Target, a WXG100 family type VII secretion target from Rhodococcus kyotonensis: MSDGFSVDSSVVWEAAARTRVVAQDADDALASQESVLRDCHAGWSVRSRREFENFLDHSTARRTGLNAALTRLDDGLRHAAYSYEQTDASAAAVVESSKPGDGPLLSW

Starting binder, a 79-residue minibinder: MDAEDEIIDAFFRFVVSIPDEFARLRKEHEVSPETEEKFREYLEEIIEAALESASAVVDDPDDLEELKERLRKIVREIR

Backbone model:
Amino acid sequence: MSDGFSVDSSVVWEAAARTRVVAQDADDALASQESVLRDCHAGWSVRSRREFENFLDHSTARRTGLNAALTRLDDGLRHAAYSYEQTDASAAAVVESSKPGDGPLLSW
Amino acid sequence: MDAEDEIIDAFFRFVVSIPDEFARLRKEHEVSPETEEKFREYLEEIIEAALESASAVVDDPDDLEELKERLRKIVREIR
């Protein structure tokens, strides 16, 4: 995996695509459950419903934050894949004889 | 690296804050059994969504497993 830099751009593009799917699926699932909760009106006083709705509004804001963070990851992965392809095209003429044995260990 | 840290922070804040706010609602208001079941299902969906999203963010299997344990611990502490 980390040993194959010449193929890593396609892996990074795939990671970006997976990130988009995960972001959409998570947002859809959480929004659906928020809607189910919002429809649970039985037995609530007017004051309790307001507090419950405030909680759900706060949850919606947090869900939006998570979706934005995953969207930034998707954007970053696509940018990295593009940059890797540009660097790989330049480096292919120069660096082929010095490929590293155990590629970088980068957390991201 | 900053992007990974930012997303881990977003997951942590999301997962931690929702159960705490739910617990406060339960203490301040009488919640019907049906509504409480729906809250529990919502918390489980949050954790599942967070765990699924973590697989897109965290490359190191040991770090991913540690994050999963932290998230599951939060769910177990909700009663």

The site lay mostly on the target's helices, where hydrophobic residues such as L30, L37, F52, F55, L66 and L70 sat among polar ones such as Q33, S48, E51 and R62. The starting binder could not be placed on it with confidence. Nothing here was made or tested; all structures and binding effects were computed.

## Candidate 1: I46M

Binder I46, in helix 2, had no reliable contacts to begin with. With I46M applied, predicted binding stayed about the same. The more flexible methionine left the placement uncertain, and the starting design remained the current lead.

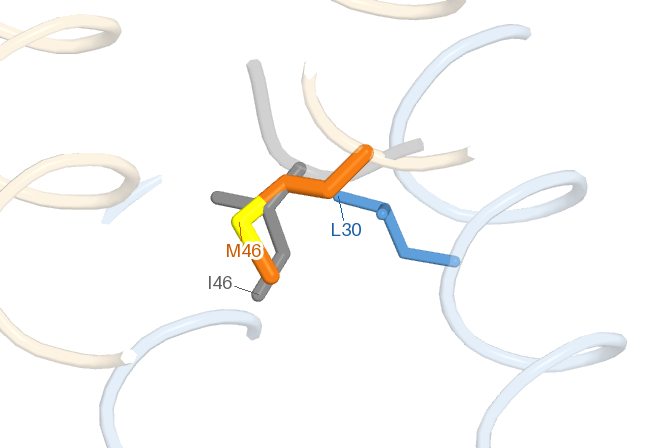
I46M beside target L30, with the old side chain gray, the new one orange and target residues blue. Each close-up shows one of several predicted models, with close polar atoms joined by dashes; the discussion ignores those that don't recur across predictions.

## Candidate 2: F39L/S53Q

Binder F39 and S53, also in helix 2, likewise had no assignable partners. The prediction was improved binding, and this became the current lead. The binder now docked convincingly, with L39 against target F55 and Q53 along target D25, A26 and A29. Leucine may have fitted more easily, or glutamine reached farther than serine; neither edit was tried alone.

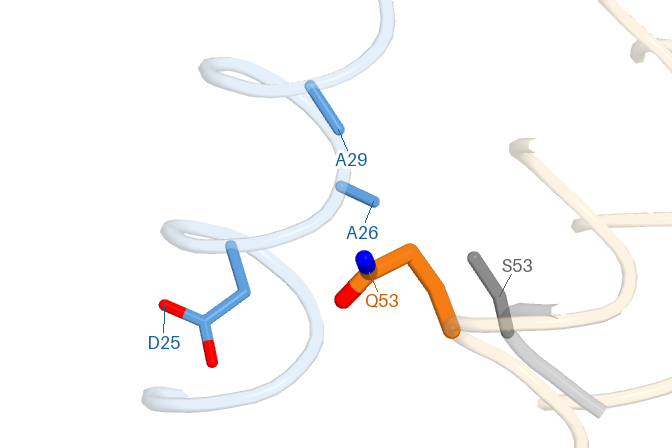
S53Q near target D25, A26 and A29, with the old binder overlaid on the new pose.

## Candidate 3: I18V/E45S

Binder I18, in helix 1, grazed target F55 and S59, while E45, in helix 2, hydrogen-bonded to target Q33. The pair weakened predicted binding. S45 kept that bond, and V18 only brushed target R62. Despite new packing elsewhere, hydrogen bonds to target R47, S48 and E51 disappeared, which may explain the decline.

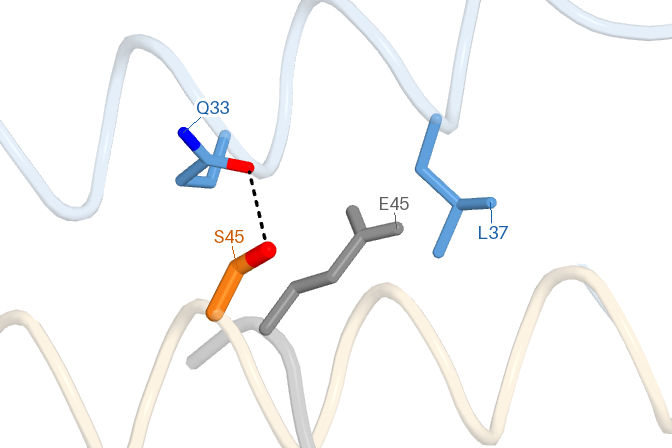
E45S with target Q33 and L37.

## Candidate 4: F14L/Y42S

Binder F14, in helix 1, lay against target L30, R62, R63 and L66. Y42, in helix 2, spanned target E34, L37, F52, F55, L56 and S59. This candidate fell far below the current lead in predicted binding and had no dependable placement. Removing two broadly contacting rings probably hollowed out the interface.

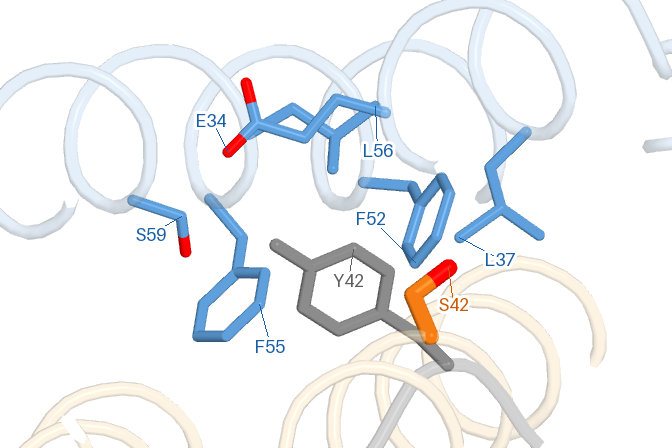
Y42S overlaid on the earlier pose, among target E34, L37, F52, F55, L56 and S59.

## Candidate 5: A3M/I18E

In helix 1, binder A3 touched target L77 and I18 skimmed target F55 and S59. Predicted association was strongly disfavored relative to the current lead, and the docking became uncertain. Methionine may have crowded alanine's space, or glutamate may have brought charge too near a hydrophobic surface.

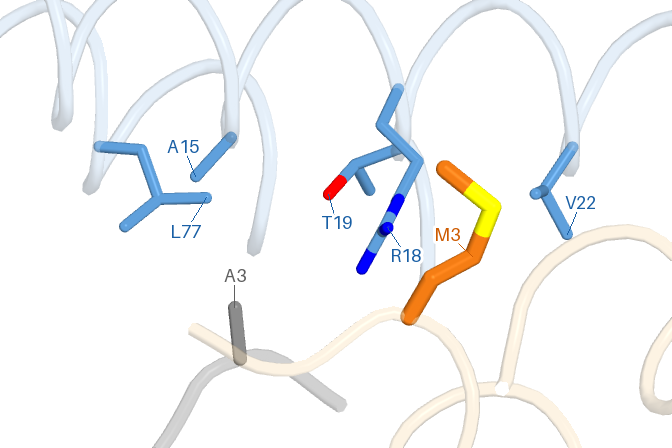
A3M overlaid on the earlier pose, near target A15, R18, T19, V22 and L77.

## Candidate 6: A49T

Binder A49, in helix 2, only just reached target L30. With A49T, binding was expected to persist about unchanged, so the current lead stayed. Threonine packed against L30 and hydrogen-bonded to target Q33. Losses elsewhere, including binder T35's bond to target E51, perhaps canceled the gain.

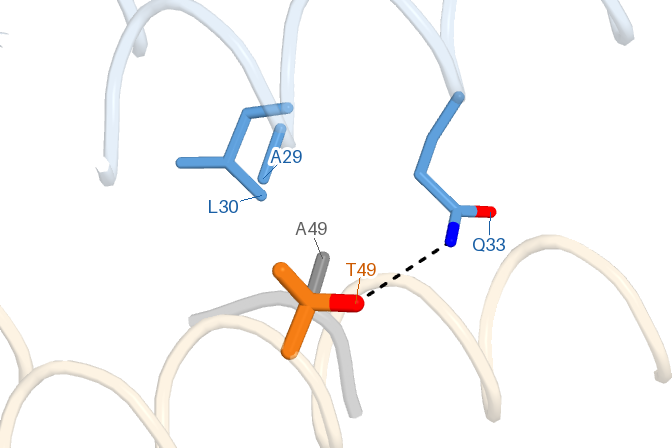
A49T with target A29, L30 and Q33.

## Candidate 7: L25I

Binder L25, in helix 1, rested on target F55. The predicted call was little change, and the edit was not kept. Isoleucine retained F55 and added target H58, suggesting that the two similarly sized hydrophobic residues served equally well.

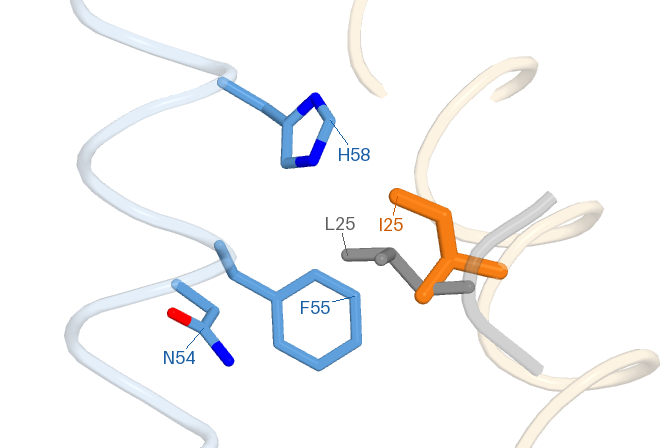
L25I with target N54, F55 and H58.

## Candidate 8: Y42L/A49L

Binder Y42 covered the patch around target L37, F52 and F55, while A49 grazed target L30. The edits greatly weakened predicted binding, leaving no trustworthy pose. Leucine may have been too small to replace the ring at 42, too bulky at 49, or both.

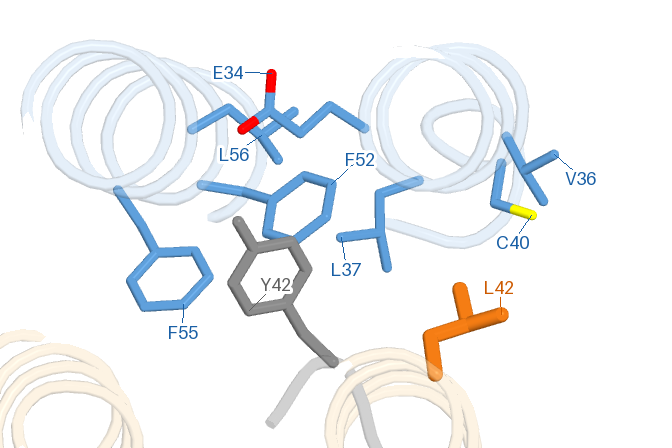
Y42L among target E34, V36, L37, C40, F52, F55 and L56.

## Candidate 9: Y42W

This edit changed only binder Y42, the ring over that same patch. The candidate roughly matched the current lead in predicted binding and did not replace it. Tryptophan packed against target Q33, E34, L37 and F55 and hydrogen-bonded to Q33's backbone, while binder E45 lost its hold on Q33. Alongside the serine and leucine candidates, this suggested that position 42 suited a large aromatic residue.

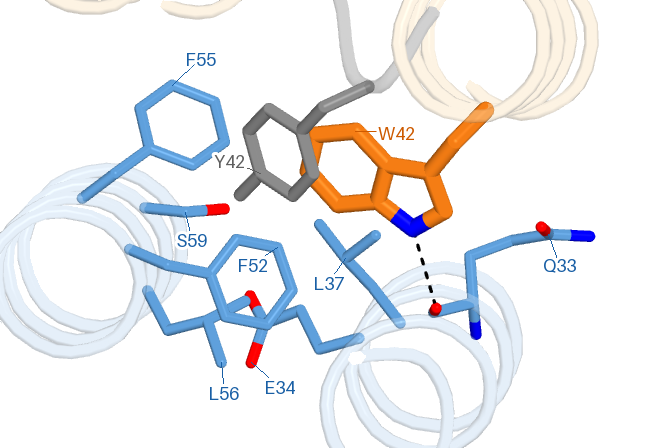
Y42W among target Q33, E34, L37, F52, F55, L56 and S59.

## Candidate 10: L25Y/L39V

Binder L25 and L39 both leaned on target F55. Predicted association was favored, making this the current lead. Y25 lay against target N54, and V39 touched target F52 and F55. Binder L43 also reached F55, and loop residue E30 formed a salt bridge with target R47. The pair may have let the helices seat more closely, though neither edit was isolated.

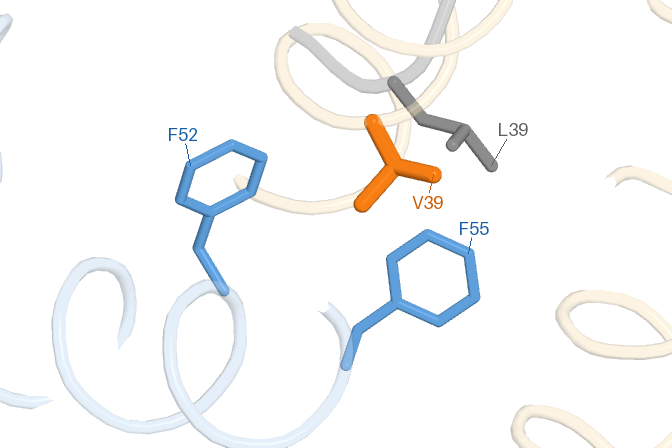
L39V with target F52 and F55.

## Candidate 11: Y25W/D59L

Binder Y25 touched target N54, and D59, in a loop, formed a salt bridge with target R18. With both edits applied, binding was expected to weaken. W25 packed against target E51 and F55 and hydrogen-bonded to N54, but L59 found no stable partner. Losing the charge pair, along with binder E21's bond to target H58, plausibly outweighed tryptophan's gains.

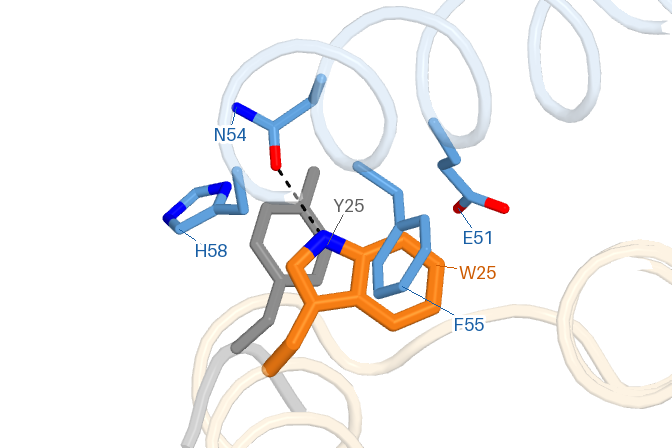
Y25W with target E51, N54, F55 and H58.

## Candidate 12: E34N/L43F

In helix 2, binder E34 hydrogen-bonded to target S45 and S48, and L43 touched target F55. The prediction was a large drop in binding. N34 merely brushed target W44, while F43 stayed on F55. The shorter, neutral asparagine probably could not replace glutamate's bonds, although phenylalanine's bulk may also have contributed.

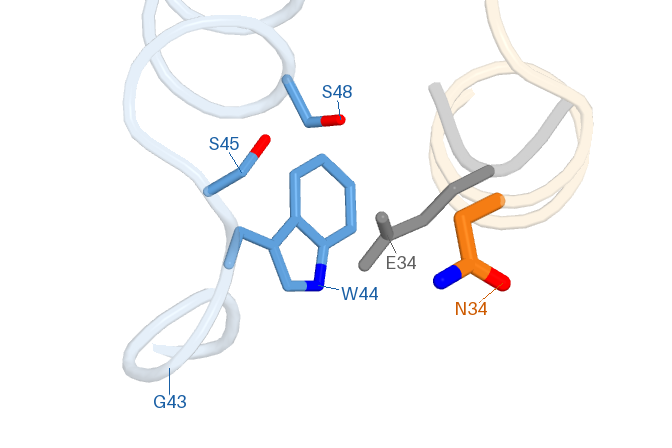
E34N near target G43, W44, S45 and S48.

## Candidate 13: E6I/A49E

Binder E6, in helix 1, rested on target L73, and A49 lightly touched target L30 and Q33. The pair sharply weakened predicted binding. I6 kept L73, E49 made no lasting contact, and helix 1 lost packing against target R62, L70 and L77. A charge near L30 may have been unwelcome, but the contacts did not reveal which edit disturbed helix 1.

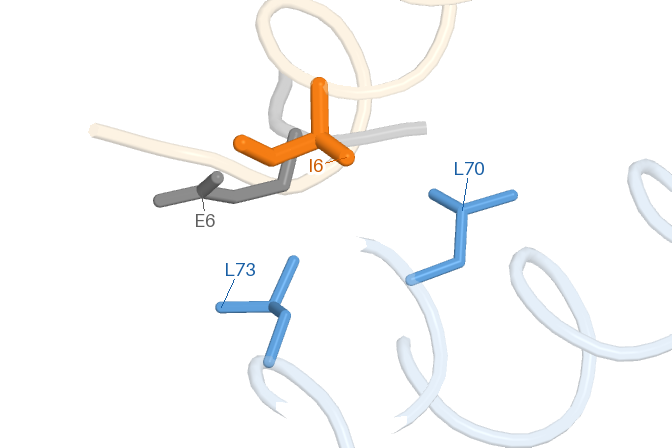
E6I near target L70 and L73, with the old binder overlaid on the new pose.

## Candidate 14: A10D/Q53F

Binder A10, in helix 1, sat against target L70, and Q53 against target A26 and A29. Predicted binding stood far below the current lead's, with no reliable docking. Burying aspartate against leucine would be costly, and a rigid phenyl ring may have fitted poorly over the alanines.

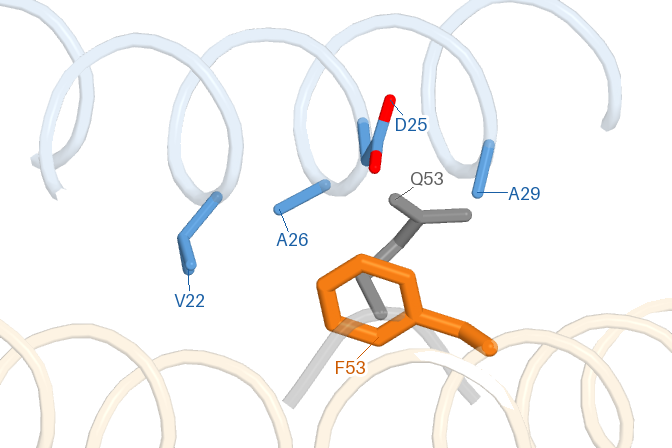
Q53F near target V22, D25, A26 and A29.

## Candidate 15: I18L

Binder I18 now packed against target R62. Predicted association was favored with leucine, and this became the current lead. L18 touched both target S59 and R62, and binder I46 gained target E34. Since only the side chain's branching changed, a better shape match was the likely reason.

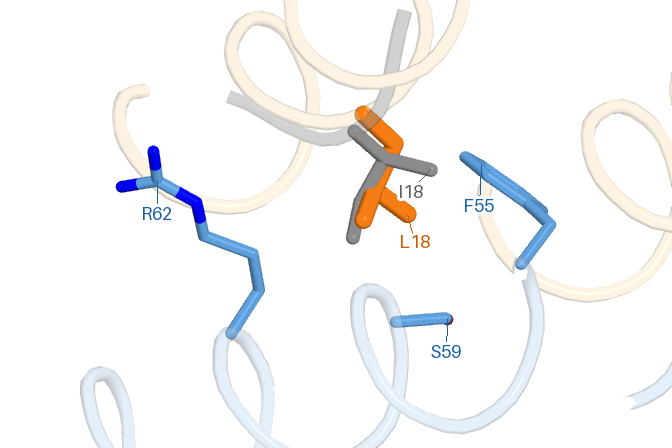
I18L with target F55, S59 and R62.

## Candidate 16: F14Y/H29K/V39L

Binder F14 contacted target L30, R62, R63 and L66, loop residue H29 had no steady partner, and V39 touched target F52 and F55. Together, the edits were expected to strengthen binding, giving a new current lead. Y14 and L39 kept the same partners, and K29 remained unengaged. Binder Y25 gained a hydrogen bond to target E51's backbone, and binder E30 a backbone bond to target R47, while binder F11 lost target L70. The added bonds may have helped, but no single edit could be credited.

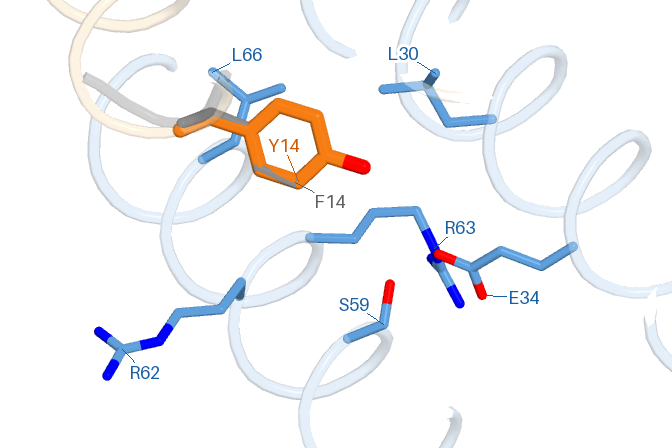
F14Y among target L30, E34, S59, R62, R63 and L66.

## What the predictions favored

The best design was candidate 16, carrying F14Y/I18L/L25Y/H29K/F39L/S53Q. It had a confident interface and far better predicted binding than the start.

Final binder: MDAEDEIIDAFFRYVVSLPDEFARYRKEKEVSPETEEKLREYLEEIIEAALEQASAVVDDPDDLEELKERLRKIVREIR

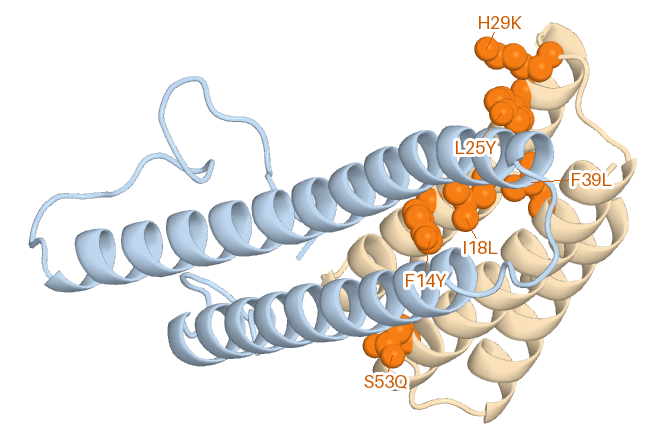
The final complex, with the target pale blue, the binder pale orange and side chains that differ from the start as orange spheres.

The predictions favored aromatic rings at binder positions 14 and 42, one against target L30, R62 and L66, the other over target L37, F52 and F55. Around them, they favored leucine at 18, aliphatic residues at 39 and 43, tyrosine at 25 and glutamine at 53. Binder I7, A10 and F11 extended the hydrophobic contact toward target V22, L66 and L70. At the polar edges, binder E21 paired with target R62, while E30, S32, E34 and T35 hydrogen-bonded along target R47, S48 and E51.

The predictions disfavored candidates that gave up those two rings, introduced acids at 10, 18 or 49, added considerable bulk at 3, 43, 49 or 53, or removed the carboxylates of binder E34 or D59. Each of those edits came paired with another, so these cautions remained inferences.